# Antibody Fv edits against an XRE family transcriptional regulator

The target is an XRE family transcriptional regulator from Eubacteriales: MQDFGQVVFKINQVLEDKNISKNKLEKDANLQRIQLNSYCNNKVKRVDLATLAKICYVLDCELKDIMEYRRK

The starting Fv, with heavy and light chains each numbered sequentially: VH: EVQLVESGGGLVQPGGSLRLSCAASGFTFSDYDYHWVRQAPGKGLEWVASIIPIFDTTSYADSVKGRFTISADTSKNTAYLQMNSLRAEDTAVYYCARLVVRGYSSGVSRRRLDYWGQGTLVTVSS VL: DIQMTQSPSSLSASVGDRVTITCRASQSILNYLAWYQQKPGKAPKLLIYSASILESGVPSRFSGSRSGTDFTLTISSLQPEDFATYYCQQAQGVLELTFGQGTKVEIK

Predicted structure:
Amino acid sequence: MQDFGQVVFKINQVLEDKNISKNKLEKDANLQRIQLNSYCNNKVKRVDLATLAKICYVLDCELKDIMEYRRK
Amino acid sequence: EVQLVESGGGLVQPGGSLRLSCAASGFTFSDYDYHWVRQAPGKGLEWVASIIPIFDTTSYADSVKGRFTISADTSKNTAYLQMNSLRAEDTAVYYCARLVVRGYSSGVSRRRLDYWGQGTLVTVSS
Amino acid sequence: DIQMTQSPSSLSASVGDRVTITCRASQSILNYLAWYQQKPGKAPKLLIYSASILESGVPSRFSGSRSGTDFTLTISSLQPEDFATYYCQQAQGVLELTFGQGTKVEIK
């Protein structure tokens, strides 16, 4: 079976590094908590590009700071 | 040349309404966020309201929630502050300021209110 | 909520003096701190952002520094045009801003 690795989110690490609460990210990015938790806990399999943009905007970071490809 | 020009201030009775405008020119309007910051006579700066035009996301200080509405019209390069149910304590010079959010580098924030309008005076008096 | 406590509330100084103004955040805001100058009847003007970066066109006698949650604005040699009120502002959020109470710098 071919294993392509995975894309993982690093949103929790950025929140810690920037000293920003998940509540503040949820409020400032106008996100639903369940949606944000799905991203933070790597439960999503499909992503909304607008949601990624909001997260980067609020966290003052680049896309590469919140997600990365990890090969096996 | 970057410009932010506030207008719409004046004398109004308590309970009245005013609509402030912040007309922007010399830059791409949607590249920035907009804030209203007021200053009562002899007092410090107080943040009032904010809008992120590209997300249509707004926020308000507790002192104005339910009474003030911030909006933006990108086609007119203008931000607005609708002020309803005005009170004497709302008397202030109201500044419009733009927030730089675009641009980043490792470990360096670029967030700042880099340009402010001249302000418009709102006086709420019986 | 992040509170910004600025000190002193006012000071008197002479031209040529070294002036130091401090601002303390109620929690860590990293380098998300800006300083503004305001002269009577005028809008505030940005001096410093990211705690220590001088905005373009601002004289080099202005400098900023950070130690933990304490932030300092320094004017190395006060000039006549520097008599004004100075404000710090936390910039951690994009929607909710907080200003210090201000420091008035007056002629001695």
């Amino acid at each position: 079976m071919q294993d392509f690795g995975q894309v993982v989110f690093k949103i929790n690490q950025v929140l810690e590094d920037k000293n920003i609460s998940k509540n503040k990210l949820e409020k400032d990015a106008n996100l639903q908590r369940i949606q944000l938790n799905s991203y933070c806990n790597n439960k999503v399999k499909r992503v909304d590009l607008a949601t990624l943009a909001k997260i980067c905007y609020v966290l003052d970071c680049e896309l590469k700071d919140i997600m990365e490809y990890r090969r096996k | 040349e970057v410009q932010l020009v506030e207008s719409g201030g004046g004398l109004v009775q308590p309970g009245g309404s005013l609509r402030l405008s912040c007309a922007a020119s010399g830059f791409t309007f949607s590249d920035y966020d907009y804030h209203w910051v007021r200053q009562a006579p002899g007092k410090g700066l107080e943040w009032v309201a904010s809008i992120i035009p590209i997300f249509d996301t707004t926020s308000y200080a507790d002192s104005v929630k339910g009474r003030f509405t911030i909006s933006a019209d990108t086609s007119k390069n203008t931000a607005y502050l609708q002020m309803n149910s005005l009170r004497a304590e709302d008397t202030a010079v109201y500044y419009c300021a733009r927030l730089v959010v675009r641009g980043y580098s490792s470990g360096v924030s670029r967030r700042r209110l880099d340009y402010w309008g001249q302000g418009t005076l709102v006086t709420v008096s019986s | 909520d992040i509170q910004m406590t600025q000190s002193p509330s006012s000071l008197s100084a002479s031209v040529g003096d070294r002036v130091t103004i401090t601002c303390r955040a109620s929690q860590s805001i990293l380098n998300y701190l800006a300083w503004y100058q305001q002269k009577p009847g005028k809008a505030p003007k940005l001096l410093i952002y990211s705690a220590s970066i001088l905005e373009s066109g601002v004289p080099s006698r202005f400098s900023g520094s950070r130690s933990g949650t304490d932030f300092t604005l320094t004017i190395s040699s006060l000039q006549p045009e520097d008599f004004a009120t100075y404000y710090c502002q936390q910039a951690q959020g994009v929607l909710e801003l907080t200003f210090g109470q201000g420091t008035k710098v007056e002629i001695k």

All structures and binding outcomes here are computed by a model, not measured.

## The loops facing target K18 and Y57

What does light L30E, in CDR-L1, do to the starting design?

Prediction: The variant ranks lower, so the start remains the parent. The leucine packs against target K18, whereas the glutamate forms a salt bridge with it, and light Q92 loses its hydrogen bond to the target N19 backbone. An exposed ion pair probably cannot repay the lost packing and hydrogen bond.

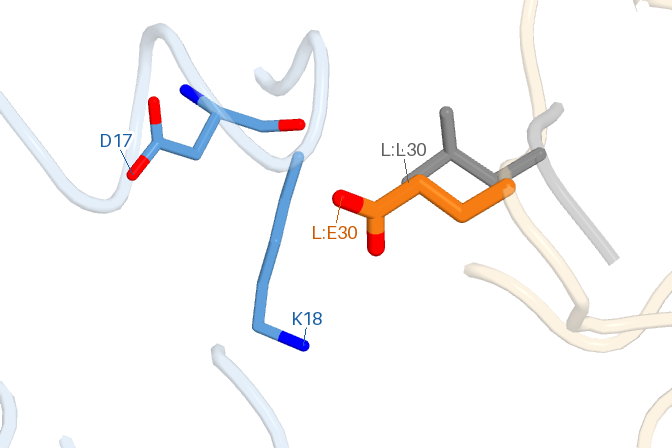
Light L30E beside target D17 and K18, with the old side chain gray, the new one orange and target residues blue. The close-ups each come from a single predicted structure, whose polar contacts are dashed; the discussion ignores those that don't recur across predictions.

How does heavy V101P, in CDR-H3, compare?

Prediction: Predicted binding is essentially unchanged, and the parent stays. Valine and proline both pack against target Y57, suggesting that either small nonpolar side chain can serve this ring.

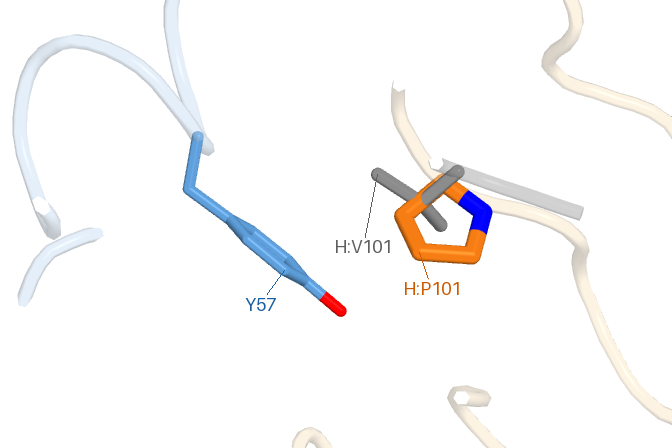
Heavy V101P beside target Y57.

What follows from heavy F55L in CDR-H2 with light G93D in CDR-L3?

Prediction: The variant ranks about level with the parent and is not kept. Heavy L55 preserves the phenylalanine's packing on target K54 and Y57 and adds V58. Light D93, replacing a glycine that only grazes the target, forms a salt bridge with target K24 but sits near the like charge of D28. The pose shifts, costing light S28 and Q92 their hydrogen bonds to target N19, and Q92 its packing on target I20. Gains and losses may cancel.

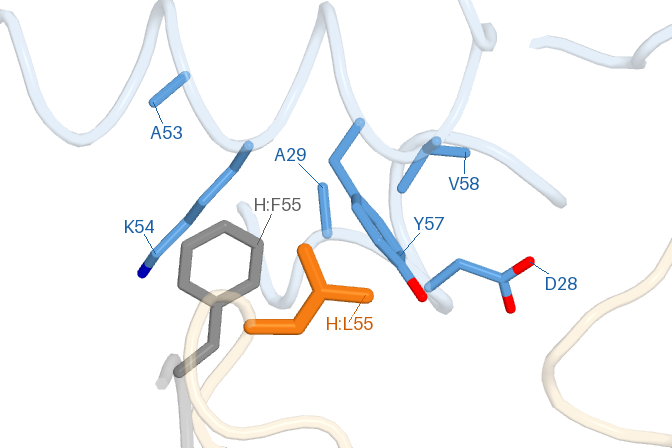
Heavy F55L among target A29, A53, K54, Y57 and V58.

How does the Fv fare with heavy I52N and S109N plus light S28Q and Y32L?

Prediction: It is far inferior by the score and is dropped. The model cannot place it reliably, so its contacts are unknown. In the parent, heavy I52 packs on target Y57, heavy S109 grazes target D60, and the light S28 backbone bonds to target N19. Light Y32 hydrogen-bonds to target K18 and D60, which a leucine side chain cannot do. That is a plausible cause, though no edit is isolated.

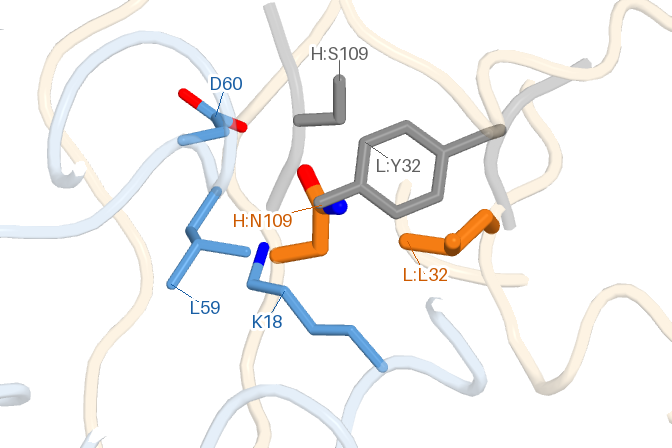
Light Y32L and heavy S109N near target K18, L59 and D60.

What about heavy F55S and V101L with light L30P and V94R?

Prediction: Predicted affinity falls sharply, with no dependable pose, and the parent stands. All four original residues provide packing: heavy F55 on target K54 and Y57, heavy V101 and light V94 on target Y57, and light L30 on target K18. Putting serine and arginine around Y57 may strip away its nonpolar cover, but the blame cannot be divided.

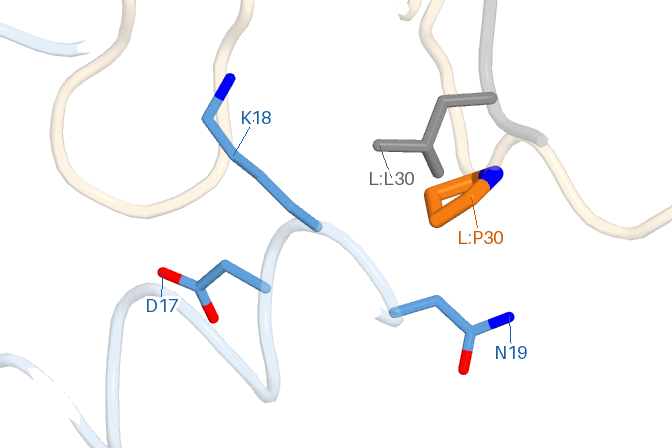
Light L30P beside target D17, K18 and N19.

## The charged patches at target D60 and K27

What happens when heavy R111I, in CDR-H3, joins light Y32K, in CDR-L1?

Prediction: The variant ranks far lower and is discarded, with its placement uncertain. In the parent, heavy R111 hydrogen-bonds to the backbone of target Y57 and V58, and both edited residues pack on target D60. Isoleucine has no side-chain donors, while lysine at light 32 could bring positive charge near target K18. Either change could be costly.

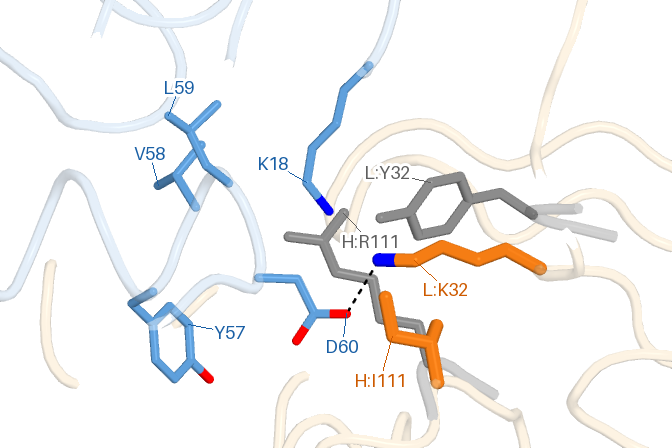
Light Y32K and heavy R111I near target K18, Y57, V58 and D60.

How do heavy S109K, in CDR-H3, and light E96Y, in CDR-L3, perform together?

Prediction: Predicted binding is greatly reduced, no convincing pose emerges, and the parent is retained. Tyrosine cannot reproduce the salt bridge from light E96 to target K27. Lysine at heavy 109 is also much longer than the serine lying just beside target D60, and may not fit.

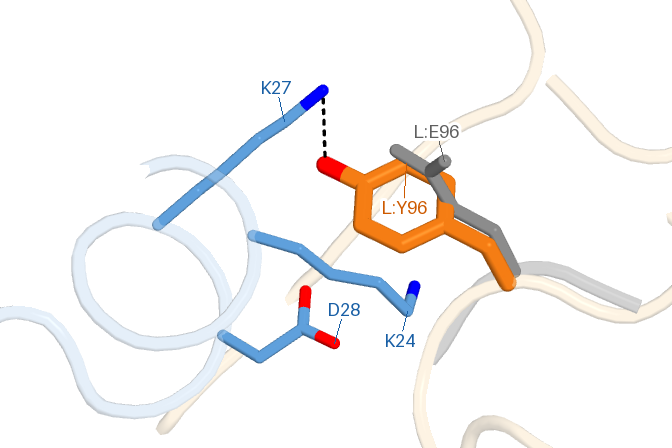
Light E96Y beside target K24, K27 and D28.

## The edges near target N19 and A29

What is the effect of light Q92H, in CDR-L3?

Prediction: Predicted affinity rises, and this variant becomes the parent. Histidine keeps the glutamine's hydrogen bonds to the target K18 and N19 backbone and its packing on I20. The new contacts appear elsewhere, with heavy F55 on target A29 and heavy T57 on target D28. The more rigid side chain may help seat the whole Fv.

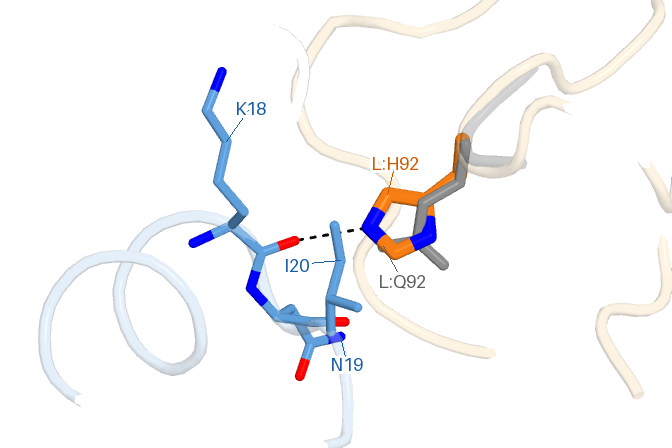
Light Q92H beside target K18, N19 and I20.

Where does heavy T57I, in CDR-H2, with light S28Q, in CDR-L1, rank?

Prediction: It ranks higher, and both edits are carried forward. The threonine packs on target D28, while the isoleucine lies against A29 and N30, where its larger nonpolar surface may fit better. Heavy F55 trades target A29 for A53, and light V94 gains packing on target Y57 and V58. Light Q28 retains the backbone hydrogen bond to target N19. Neither edit can take sole credit.

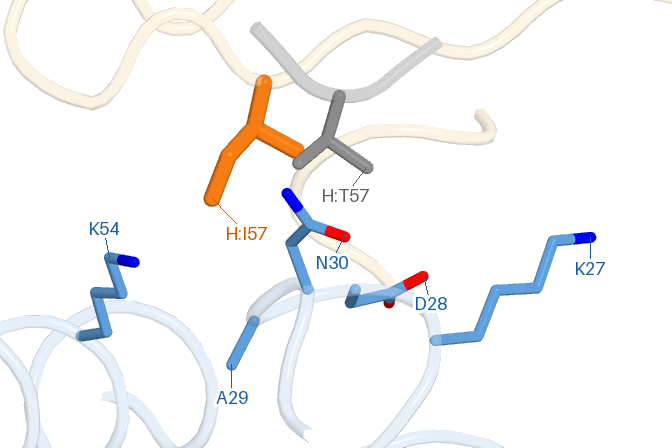
Heavy T57I near target D28, A29, N30 and K54.

## The Y57 to D60 stretch and the opposite flank

What comes of heavy D33E, in CDR-H1, together with heavy S109K?

Prediction: The pair is far inferior by the score and is not adopted. Heavy E33 bonds to and packs on target Y57, as the aspartate does. Heavy S109 hydrogen-bonds to target D60 in this parent, but the lysine only packs there. Heavy R111 also loses its contacts with target Y57, V58 and D60, suggesting that one or both longer side chains displace it.

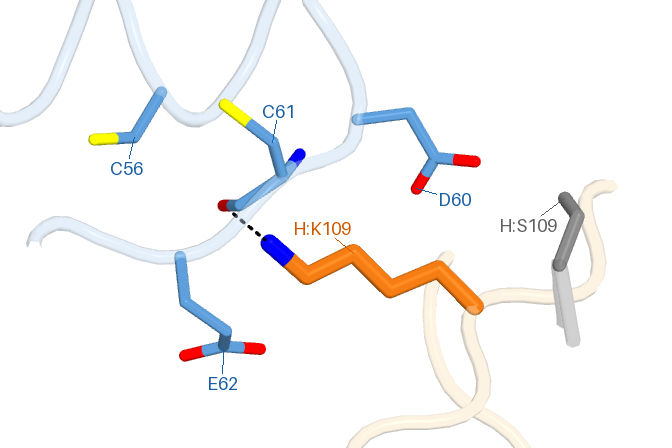
Heavy S109K near target C56, D60, C61 and E62.

How does the parent respond to two lysines, heavy I52K and light Y32K?

Prediction: Predicted affinity drops steeply, the pose is unresolved, and the parent stays. One charge replaces nonpolar packing on target Y57, and the other replaces the tyrosine linking target K18 and D60. This is another large loss involving light Y32, though again alongside a second edit.

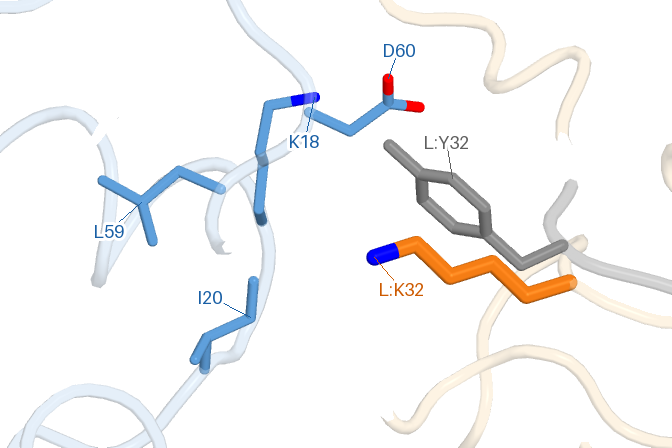
Light Y32K beside target K18, I20, L59 and D60.

What do heavy Y104R, in CDR-H3, and light E96D do?

Prediction: Predicted binding is improved, giving a new parent. Heavy Y104 only brushes target E62, and the arginine makes no lasting contact. Light E96 forms salt bridges with target K24 and K27 in the old parent, while the shorter aspartate keeps only K24 and lies near the like charge of D28. These contacts do not explain the gain.

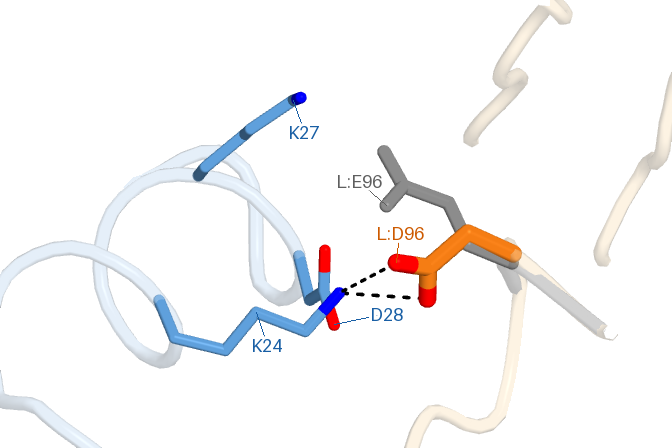
Light E96D beside target K24, K27 and D28.

What if heavy R111D is combined with the reversion light H92Q?

Prediction: The variant ranks much lower and is set aside. Light Q92 makes the same bonds to the target K18 and N19 backbone as histidine. Heavy D111, however, loses all the arginine's steady contacts, although heavy R110 picks up a bond to the target V58 backbone. Aspartate cannot donate to backbone carbonyls and is a poor neighbor for target D60, so it is the likelier cause.

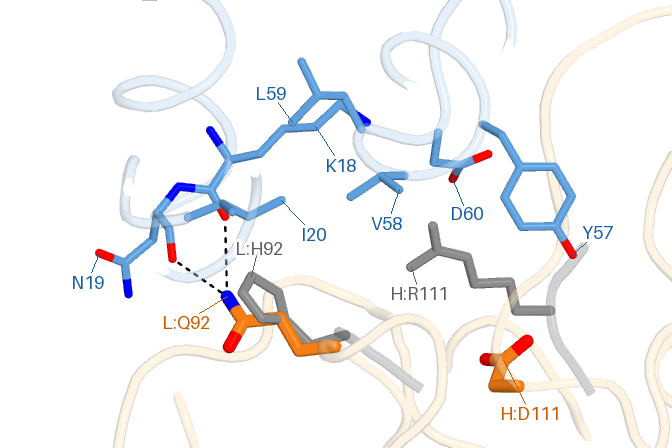
Light H92Q and heavy R111D with target K18, N19, Y57, V58 and D60.

How do two smaller side chains, heavy I57V and light L30T, fare?

Prediction: Predicted affinity falls, so the parent is kept. Heavy V57 packs on target D28 instead of A29 and N30, much as the earlier threonine does. Light T30 still packs on target K18, with less nonpolar surface than leucine. Shorter reach at either position may account for the loss.

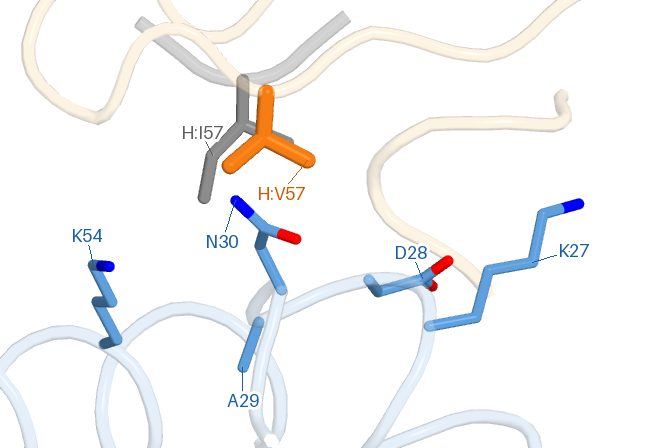
Heavy I57V near target D28, A29, N30 and K54.

What results from heavy I52S and L113F with light A91S and L97P?

Prediction: This variant is superior by the score, and all four edits enter the parent. Heavy I52 packs on target Y57, whereas the serine hardly reaches it. The other three positions, in CDR-H3 and CDR-L3, have no steady target contact before or after. Contacts do not explain the improvement, which might come from altered loop shape.

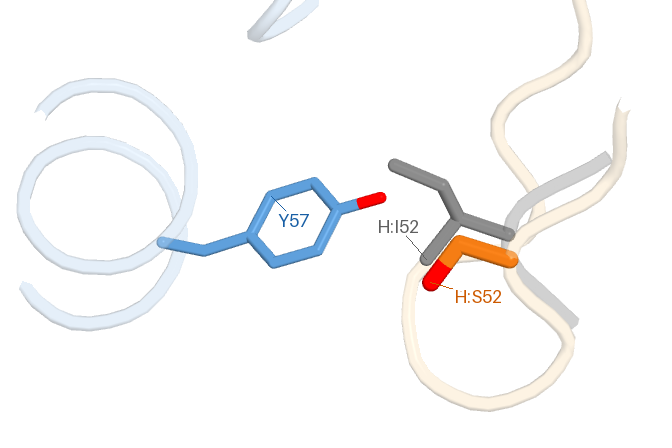
Heavy I52S beside target Y57.

How does heavy D33E behave when paired with heavy R102T, in CDR-H3?

Prediction: Predicted binding is much reduced, and the parent holds. Heavy E33 keeps the bond and packing with target Y57, and heavy 102 makes no steady contact as either residue. Heavy S52 gains a bond and packing with target Y57, and light V94 reaches target V58. However, heavy I57 leaves target A29, and heavy R111 loses both bonds to the target backbone. Both D33E variants lose those bonds, which implicates the longer acid without proving it responsible.

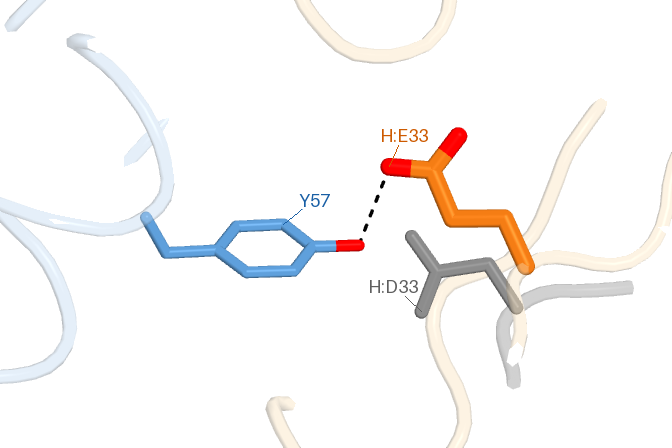
Heavy D33E beside target Y57.

What is the outcome of heavy R111Y with light L30I?

Prediction: The variant ranks far below the parent and is not kept. Light I30 packs on target K18, as leucine does. Heavy Y111 retains packing on target D60 and the bond to the Y57 backbone, but loses the bond to V58. A neutral hydroxyl probably cannot replace arginine's several donors and positive charge, though the light edit may contribute.

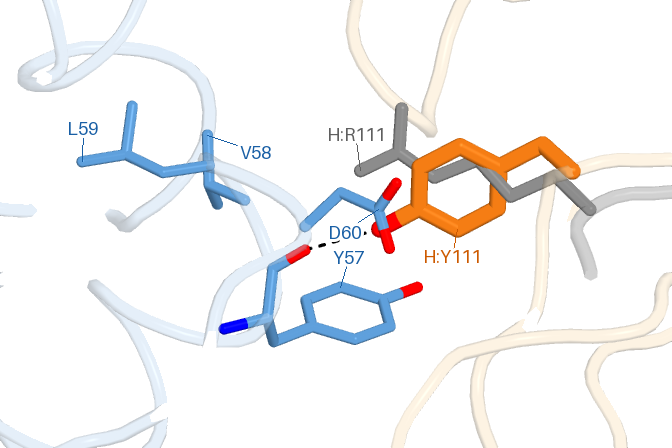
Heavy R111Y beside target Y57, V58, L59 and D60.

How do heavy I57Y, S109K and R111I fare with light D96L?

Prediction: Predicted affinity falls a long way, no reliable pose is found, and the parent remains. The edits remove the side chains that bond heavy 111 to the target backbone and light 96 to target K24. They also add bulk at heavy 57, which packs on target A29 and K54 in this parent, and at heavy 109, beside target D60. Their separate effects are unknown.

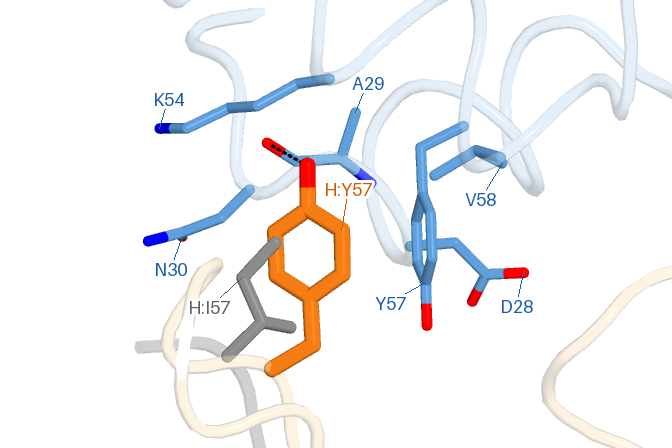
Heavy I57Y among target D28, A29, K54, Y57 and V58.

## What this target wants

The best design carries heavy I52S, T57I, Y104R and L113F with light S28Q, A91S, Q92H, E96D and L97P. It ranks far above the start, with a confidently predicted interface.

Its sequence is: VH: EVQLVESGGGLVQPGGSLRLSCAASGFTFSDYDYHWVRQAPGKGLEWVASISPIFDITSYADSVKGRFTISADTSKNTAYLQMNSLRAEDTAVYYCARLVVRGRSSGVSRRRFDYWGQGTLVTVSS VL: DIQMTQSPSSLSASVGDRVTITCRASQQILNYLAWYQQKPGKAPKLLIYSASILESGVPSRFSGSRSGTDFTLTISSLQPEDFATYYCQQSHGVLDPTFGQGTKVEIK

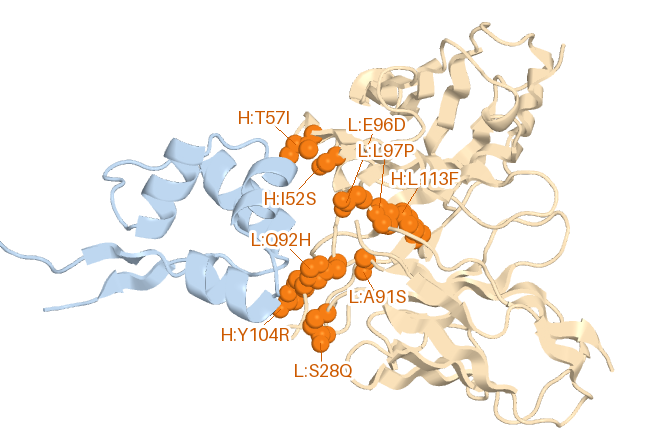
The final complex, with the target pale blue, the binder pale orange and side chains that differ from the start as orange spheres.

The predictions favor surrounding target Y57 with a short hydrogen-bonding acid at heavy 33 and nonpolar side chains at heavy 55, heavy 101 and light 94. Isoleucine at heavy 57 extends this packing to target A29 and K54. Arginine at heavy 111 bonds to the target Y57 and V58 backbone, while tyrosine at light 32 links target K18 and D60.

Along the light chain, they favor leucine at 30 against target K18, histidine at 92 for the target K18 and N19 backbone, and an acid at 96 near target K24. The light Q28 backbone holds target N19, and light L95 packs on target D28.

They disfavor replacing heavy R111 or light Y32, lengthening heavy D33, and placing lysine at heavy 109, although all that evidence comes from combined edits. An added salt bridge is no guarantee of better predicted binding, as neither variant that introduces a new acid against a target lysine, at light 30 or 93, outranks its parent.